Target, an IPExxxVDY family protein from Flavobacteriia: MCHFKIINRTSNGFLLFCPKRNLYNVSFNNLTFNFDPSEMFSFISFLDKIDTNYWEKEYENSIYEKKIPIPTLQSNFIILLNRNELNELRILLDFKTLKQLLKSGEINYKIIYN

Starting antibody Fv: VH: DVQLQESGPSLVKPSQTLSLTCSVTGDSITNDFWSWIRKFPGNRLEYMGYVYDDDFPYYNPSLKSRISITRDTSKNQYYLDLNSVTTEDTATYYCANFELEYWGQGTLVTVSA VL: DIVLTQSPATLSVTPGNSVSLSCRASQSVKKSLHWYQQKSHESPRLLIKYASHLASGIPSRFRGRGRGTRFRLSINSVETEDFGMYFCQQSYSAVKTFGGGTKLEIK

A model of the two together, with the target as the first chain:
Amino acid sequence: MCHFKIINRTSNGFLLFCPKRNLYNVSFNNLTFNFDPSEMFSFISFLDKIDTNYWEKEYENSIYEKKIPIPTLQSNFIILLNRNELNELRILLDFKTLKQLLKSGEINYKIIYN
Amino acid sequence: DVQLQESGPSLVKPSQTLSLTCSVTGDSITNDFWSWIRKFPGNRLEYMGYVYDDDFPYYNPSLKSRISITRDTSKNQYYLDLNSVTTEDTATYYCANFELEYWGQGTLVTVSA
Amino acid sequence: DIVLTQSPATLSVTPGNSVSLSCRASQSVKKSLHWYQQKSHESPRLLIKYASHLASGIPSRFRGRGRGTRFRLSINSVETEDFGMYFCQQSYSAVKTFGGGTKLEIK
Repeated sequence: MCHFKIINRTSNGFLLFCPKRNLYNVSFNNLTFNFDPSEMFSFISFLDKIDTNYWEKEYENSIYEKKIPIPTLQSNFIILLNRNELNELRILLDFKTLKQLLKSGEINYKIIYN
Repeated sequence: DVQLQESGPSLVKPSQTLSLTCSVTGDSITNDFWSWIRKFPGNRLEYMGYVYDDDFPYYNPSLKSRISITRDTSKNQYYLDLNSVTTEDTATYYCANFELEYWGQGTLVTVSA
Repeated sequence: DIVLTQSPATLSVTPGNSVSLSCRASQSVKKSLHWYQQKSHESPRLLIKYASHLASGIPSRFRGRGRGTRFRLSINSVETEDFGMYFCQQSYSAVKTFGGGTKLEIK
């Protein structure tokens, strides 16, 4: 059984960790990610390298309101974020930042698995 | 820059409790999960467990109910208690962060009558 | 527990030559495999994280590769400061485990 701890929270997301399974659950807007530690590291590293200015300029004259593409493993599926959403997601995943307002809680959540 | 320092007795008698302190400087202990690791004679390393807060420890099943890892945020310290020690618990004990990137210098604890 | 088996146990090398160290996992750890150096009377030093990512401040002569159950650490043009013990460590499972180590010594 996975007893999830809330280890970070933002306006539009939360980050859960299950110690027994070494599993991260990231909820952000309508998205939920289940990561093992190496997947979590890779995702954070990818987000850190995104050049927001480049993508905003690349799609400046496009029909897309959200201009920052986040590729997925599914070749016909791309997540679009705006600058504010990307920045919030980076903050959510930087759980070594002080989260003085979050209370410790062990919660037996059912999560959506892959 | 994060620094960790182990402290505690270097000699413990069998059946007693081994108690160590890790002092963390350069970061708040609320910002990470904090680990204990030990190295036995013969270079075998064993991960003992970690703590995030008082309700969220993880312990290596090999240590079962003998181990307790706790923290004190006001002192920026966390602690290892290992109960009912035997000579087989003689090792160098290290504190480290969750991803084992920052390590203390290690403290040798000998269990001997 | 996930058992990590390192080989060889000891590797003798003349400075300037290159070496490769092996770590095999008893089951897949995906890319959650890390490499440490430990010299006498020192604490472990992280070299490579997540199979192939060089840790901060580590010289580029260190290189990691692998995934799943088979991993290697390469050291190009070994320098005198590189002699010591090398450990692999997995973080795929909640109970982290270490390999038994490879001693790198001067030939």

Binder residues carry H: or L: for the heavy or light chain, numbered sequentially along each, and unprefixed residues are the target's. At the start, the heavy chain covered F17 and P19 and the flanking lysines K5 and K96. The light chain met loop residues K20, N22 and D36, and a helix bearing P37, S38, E39 and F41. All structures and binding effects here were computed and would need confirming at the bench. Each mutant was compared with the template, meaning the best design so far.

## Mutant 1: H:56

The first mutation was F to D at position H:56, in CDR-H2, where the ring lay against K5 and P19. This mutant was predicted to bind more weakly than the template and was dropped. It could not be placed reliably, but a carboxylate was probably a poor partner for proline and the hydrocarbon stem of lysine.

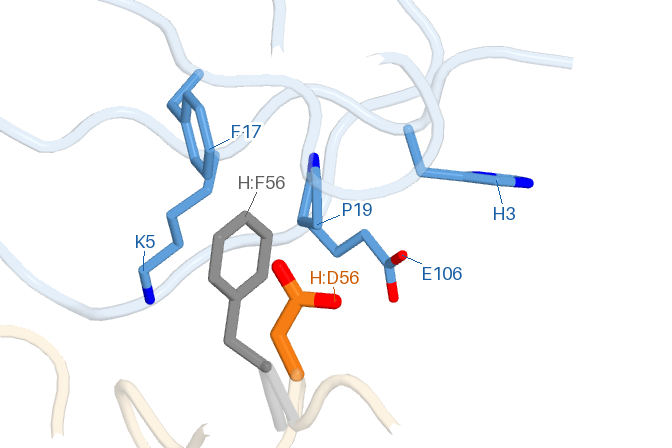
F to D at H:56, overlaid on the earlier pose near K5, P19 and E106, with the old side chain gray, the new one orange and target residues blue. These views use one predicted model apiece and draw its polar contacts as dashes; the text counts only contacts that most of the models share.

## Mutant 2: H:52

Y to L at position H:52 replaced a CDR-H2 tyrosine that rested on K5. With this applied, predicted binding went up sharply, and the mutant became the template. Leucine kept the K5 contact, while H:Y50 lost its packing against P19. A smaller aliphatic side chain may have fitted better, though the contacts did not explain so large a gain.

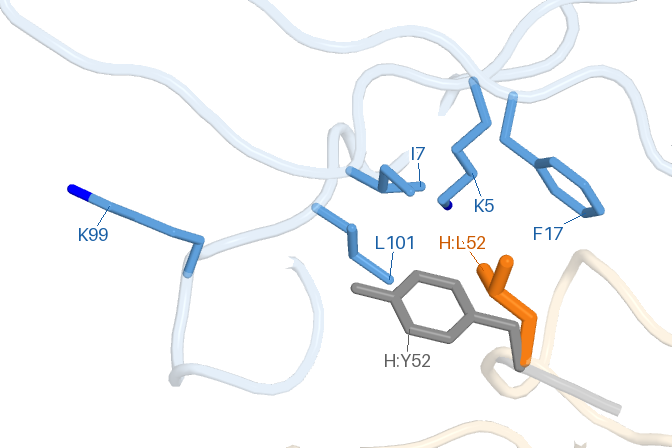
Y to L at H:52, with target K5, I7 and F17.

## Mutant 3: H:31, H:56, L:95

This combined N to G at position H:31, F to T at H:56 and V to T at L:95. H:N31 had grazed F95, K96 and L98, H:F56 had leaned on K5 and E106, and L:V95 had no lasting contact. When modeled, the complex was stabilized, and all three were carried forward.

Glycine kept the same faint contacts, H:T56 stayed on K5, and L:T95 remained unengaged. H:L52 reached P19, the K5 salt bridge passed from H:D53 to H:D54, and L:S93 lost a backbone hydrogen bond to N22. Smaller residues perhaps let the heavy loops settle, but no single mutation could be credited.

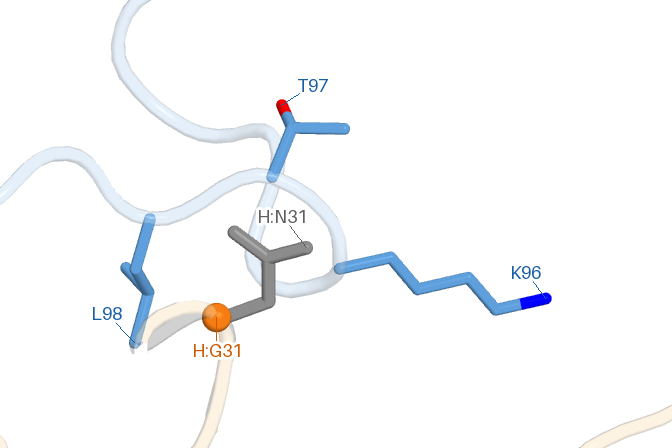
N to G at H:31, with target K96, T97 and L98.

## Mutant 4: L:50

Y to V at position L:50 changed the CDR-L2 residue covering P37, S38 and F41. It was predicted to be strongly affinity-lowering and was discarded. No dependable pose emerged, but valine was presumably too short to span that helix surface.

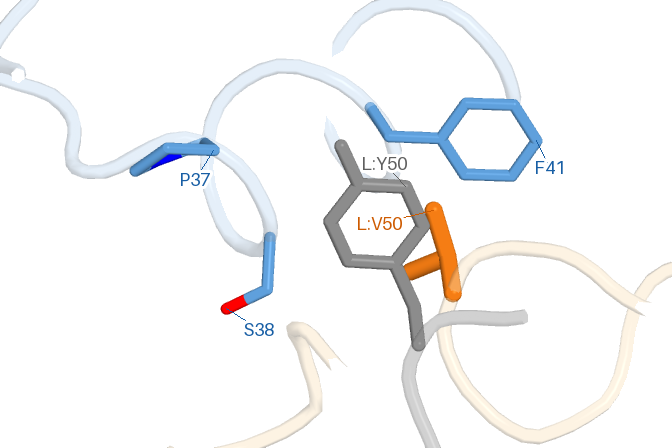
Y to V at L:50, with target P37, S38 and F41.

## Mutant 5: L:93

S to E at position L:93 altered a CDR-L3 serine that only brushed N22. With the glutamate, the complex was expected to be about as stable as before, so the template stayed. L:E93 made a backbone hydrogen bond to N22, H:F33 met F95 and H:Y58 met K20. The added charge found no evident partner, which may be why little changed.

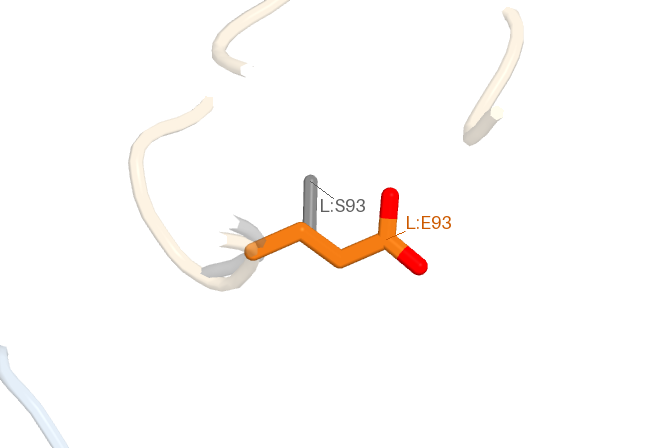
S to E at L:93, with no target residue near enough to draw.

## Mutant 6: H:31, H:33

G to A at position H:31 came with F to L at H:33, both in CDR-H1. The glycine had skimmed F95, K96 and L98, and the phenylalanine had pressed against F17. Predicted binding strength seemed far lower than for the template. Alanine grazed K96 and T97, while leucine left F17 for L98. Losing the aromatic pairing was a plausible cause, although the added methyl could also have contributed.

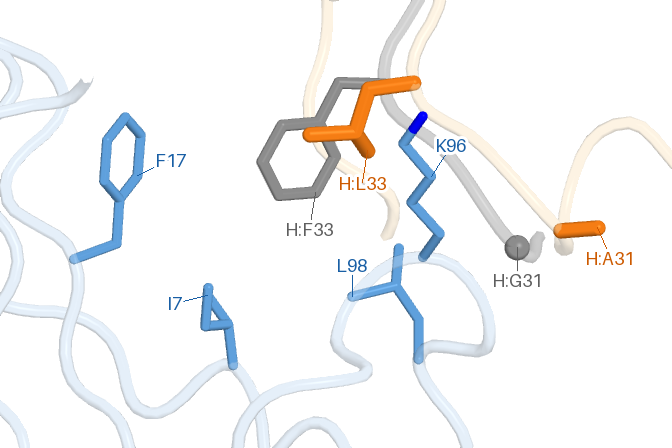
G to A at H:31 and F to L at H:33, with target F17, K96 and L98.

## Mutant 7: H:53, L:30, L:92

The mutations were D to T at position H:53, K to R at L:30 and Y to N at L:92. H:D53 had brushed K99 and Q100, while D36 had formed a salt bridge with L:K30 and supported L:Y92. This binder was computed to bind much more weakly than the template.

Arginine preserved the bridge and H:E101 gained one to K96, but threonine had no stable contact and asparagine merely grazed N22. Removing the ring from D36 was one likely cost.

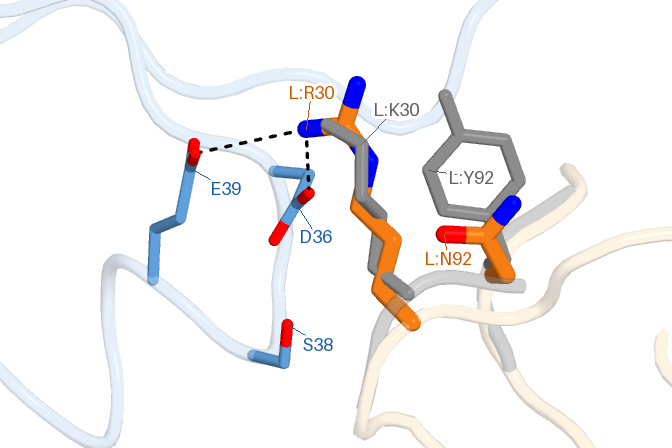
K to R at L:30 and Y to N at L:92, with target D36, S38 and E39.

## Mutant 8: H:54, L:31

D to S at position H:54 was paired with K to R at L:31. The aspartate had been salt-bridged to K5, and the lysine had just reached S38. With both applied, predicted binding stayed roughly flat, and neither was kept. Serine lost K5 and H:L52 lost P19, while arginine brushed S38 and S42 and L:Y92 gained a backbone hydrogen bond to N22. Either the bridge was worth little or the changes offset each other.

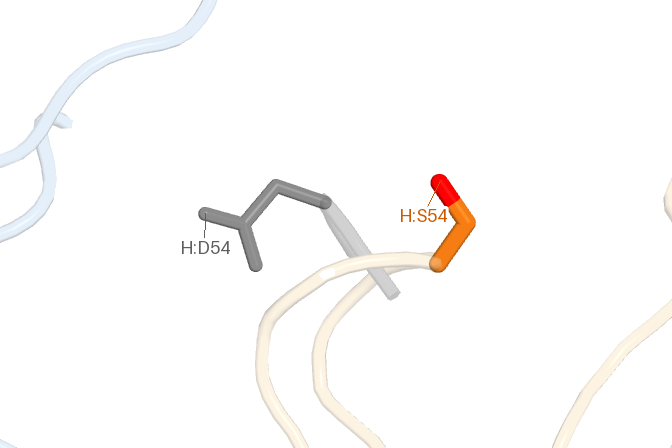
D to S at H:54, with the old binder overlaid on the new pose and no target residue within drawing range.

## Mutant 9: H:56, L:50, L:53

This one carried T to W at position H:56, Y to M at L:50 and H to W at L:53. The threonine had sat on K5, the tyrosine on P37, S38 and F41, and the histidine on F41. When modeled, the complex was greatly destabilized.

H:W56 spread over target H3, F4, K5, P19 and E106, methionine kept the tyrosine's partners, and L:W53 touched target F41 and K49. The light chain also gained contacts at D36 and N22. However, H:L52 lost P19 and H:D54 lost K5, suggesting that the extra bulk disturbed the fit.

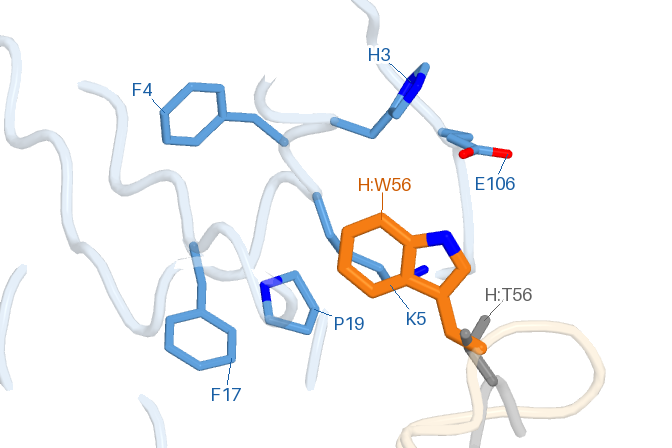
T to W at H:56, with target H3, F4, K5, P19 and E106.

## Mutant 10: H:27, L:32

D to L at position H:27 accompanied S to N at L:32. The aspartate had no regular partner, and the CDR-L1 serine had hydrogen-bonded to the S38 backbone. The pair was predicted to be affinity-enhancing, and both entered the template.

Asparagine kept that bond, added hydrogen bonds to D36 and S38, and nestled against S38. Its longer reach and ability to both donate and accept probably suited this polar helix end. H:L27 only grazed Q100, though its share was not isolated.

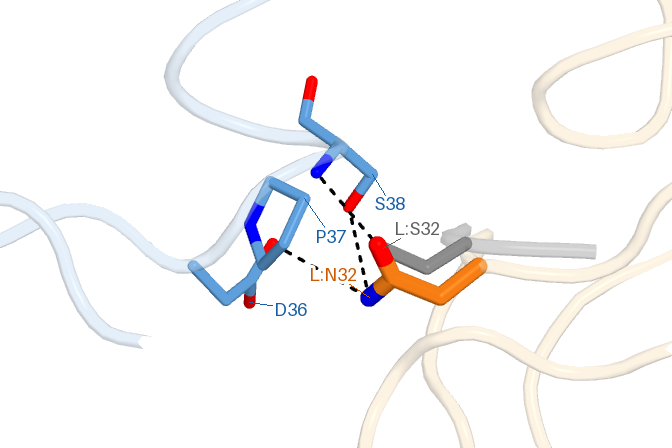
S to N at L:32, with target D36, P37 and S38.

## Mutant 11: H:31, H:99, L:92

Next came G to V at position H:31, E to Q at H:99 and Y to P at L:92. Glycine had skimmed K96 and K99, the CDR-H3 glutamate had formed a salt bridge with K96, and tyrosine had covered D36. With these, the complex was expected to be far less stable.

The binder shifted, leaving valine, glutamine and proline only faintly touching K99, Y24, and R21 and N22, respectively. H:F33 and H:F98 reached P19, and H:D53 paired with K5 as H:T56 let go. The lost charge, the lost ring and proline's backbone constraint were all possible causes.

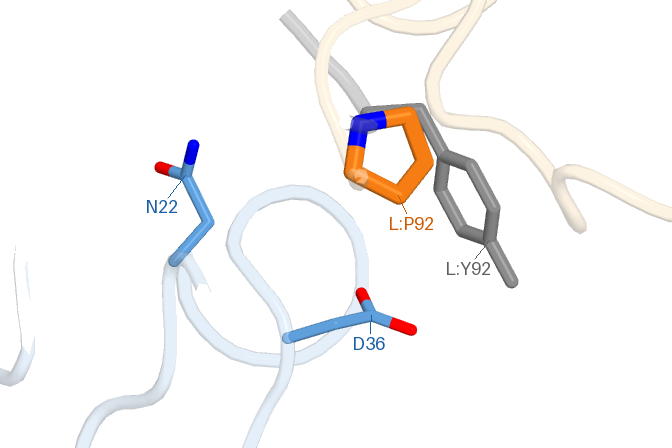
Y to P at L:92, with target N22 and D36.

## Mutant 12: H:28, H:31, H:50

The changes were S to W at position H:28, G to Y at H:31 and Y to V at H:50. Serine had rested on K103, glycine had brushed K96 and K99, and H:Y50 had lightly touched F17 and P19. This mutant was predicted to bind more weakly than the template. Neither tryptophan nor valine held a contact, and H:Y31 only skimmed K96, T97 and L98, so the new rings apparently did not replace what was lost.

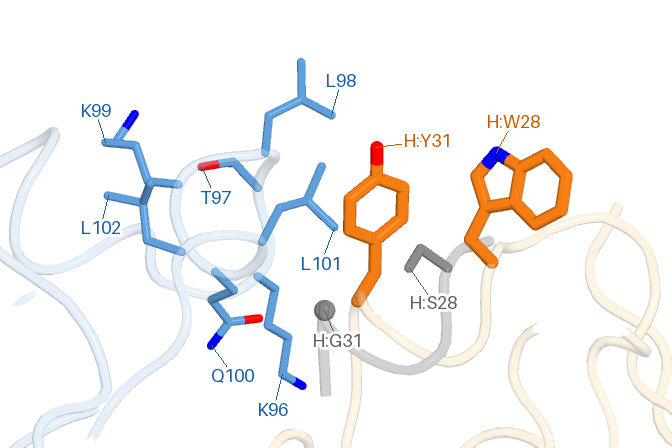
G to Y at H:31 and S to W at H:28, with the target stretch from K96 to L102.

## Mutant 13: H:32, L:94

D to E at position H:32 was joined by A to M at L:94. In this template the aspartate only grazed K96, and the alanine sat against K20. With both applied, computed binding went down steeply. Each new residue kept the same partner, but H:T56 lost its hydrogen bond and packing with K5. Methionine may have crowded the K20 loop, though the local contacts did not explain the size of the drop.

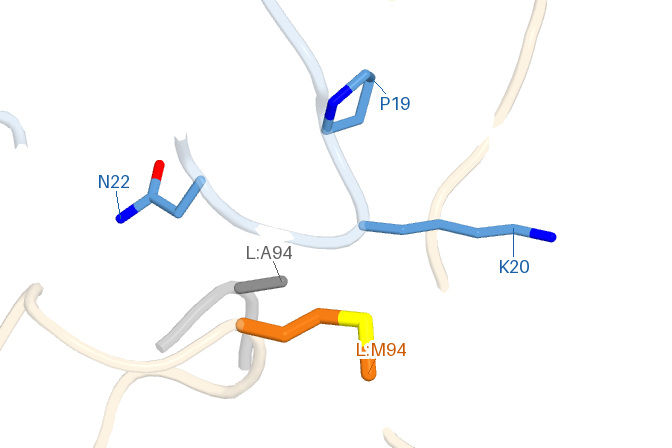
A to M at L:94, with target P19, K20 and N22.

## Mutant 14: H:50

Y to N at position H:50 replaced a ring in marginal contact with F17 and P19. When modeled, the complex was destabilized. Asparagine made no lasting contact, and H:T56 released K5 while H:D53 formed a salt bridge to it. The tyrosine probably helped position its neighbors, which would also fit the result with valine in mutant 12.

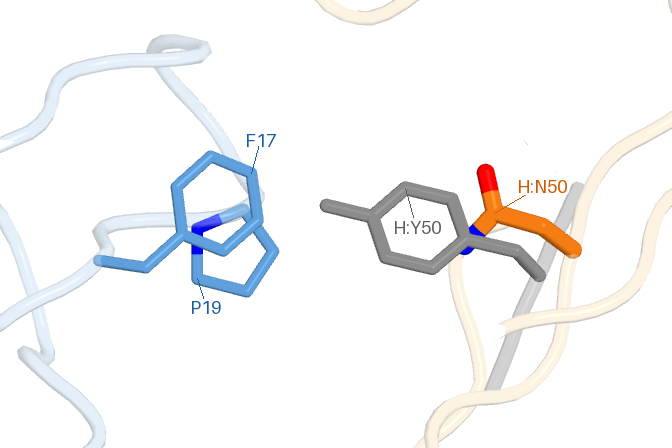
Y to N at H:50, with target F17 and P19.

## Mutant 15: H:32

D to Q at position H:32 removed a charge that lay loosely beside K96. It was predicted to be affinity-preserving, and the template was unchanged. Glutamine touched K96 just as lightly. The charge seemed dispensable, perhaps because H:E99 already paired with that lysine.

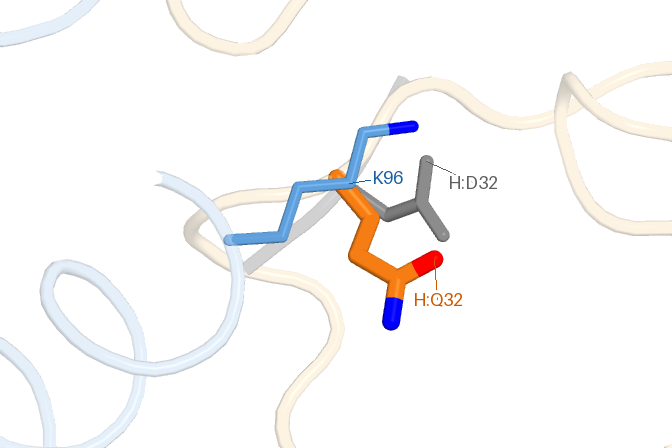
D to Q at H:32, with target K96.

## Mutant 16: H:31, L:32

G to N at position H:31 and N to S at L:32 restored two starting residues. Glycine had brushed K96 and K99, and L:N32 had hydrogen-bonded to D36 and S38. With these reversions, the complex was expected to be less stable.

Serine retained only the S38 backbone bond, and H:N31 grazed K96, K99 and Q100. H:D53 gained K99 and L:S93 gained N22, apparently without compensating. This again pointed to the L:N32 hydrogen bonds, although H:31 had changed too.

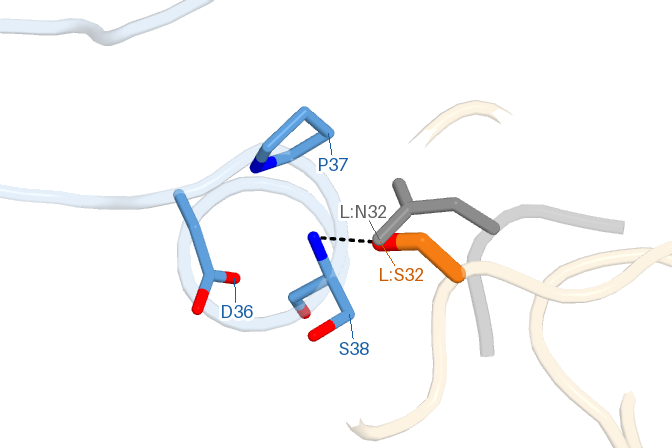
N to S at L:32, with target D36, P37 and S38.

## Mutant 17: H:32, H:98, L:49

This combined D to F at position H:32, F to Y at H:98 and K to N at framework position L:49. The aspartate had grazed K96, H:F98 had lain against F17, and the lysine against F41. Predicted binding strength seemed lower than for the template, which was retained.

H:F32 settled on K96, H:Y98 hydrogen-bonded to N22 instead of packing with F17, and L:N49 lost touch with the target. Uncovering the two target phenylalanines probably outweighed the gains.

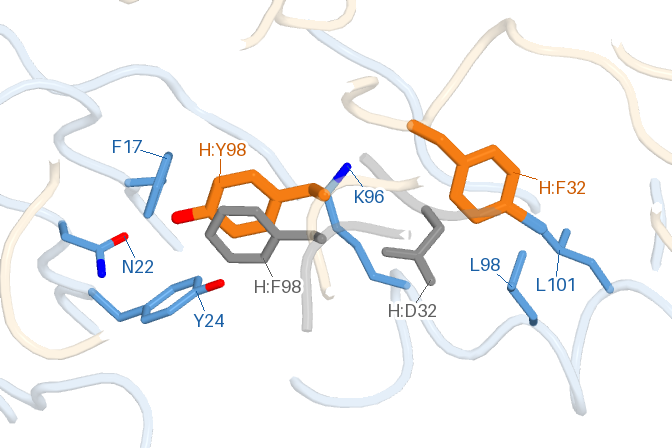
F to Y at H:98 and D to F at H:32, with target F17, N22, Y24 and K96.

## The best design and what the target wanted

Mutant 10 was the best overall, with predicted binding far better than at the start: VH: DVQLQESGPSLVKPSQTLSLTCSVTGLSITGDFWSWIRKFPGNRLEYMGYVLDDDTPYYNPSLKSRISITRDTSKNQYYLDLNSVTTEDTATYYCANFELEYWGQGTLVTVSA VL: DIVLTQSPATLSVTPGNSVSLSCRASQSVKKNLHWYQQKSHESPRLLIKYASHLASGIPSRFRGRGRGTRFRLSINSVETEDFGMYFCQQSYSATKTFGGGTKLEIK

It carried H:L27, H:G31, H:L52, H:T56, L:N32 and L:T95, and its interface was modeled with confidence.

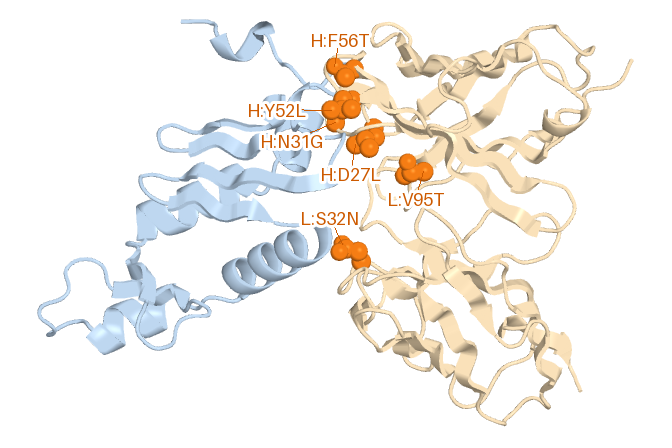
The whole final complex, with the target pale blue, the binder pale orange and side chains that differ from the start as orange spheres.

The predictions favored aromatic cover for the target's nonpolar patches: H:F33 and H:F98 on F17, and L:Y50 across P37, S38 and F41, helped by L:K49 and L:H53. Near K5 and P19 they favored compact side chains, most clearly H:L52, the only improvement made by a single mutation, alongside H:T56. Around D36 and S38, the preferred set was an amide at L:32, a positive charge at L:30 and a ring at L:92, while L:S91 made a backbone hydrogen bond to N22. The acids H:D54, H:E99 and H:D53 paired with K5, K96 and K99, though the first seemed replaceable.

The clearest things to avoid were shrinking either position-50 tyrosine and putting aspartate at H:56. Combined mutants also argued, less directly, against enlarging H:G31, H:T56 or L:A94 and against removing the rings that covered F17 and D36. Extra contacts alone did not ensure better predicted binding, particularly when they displaced existing ones.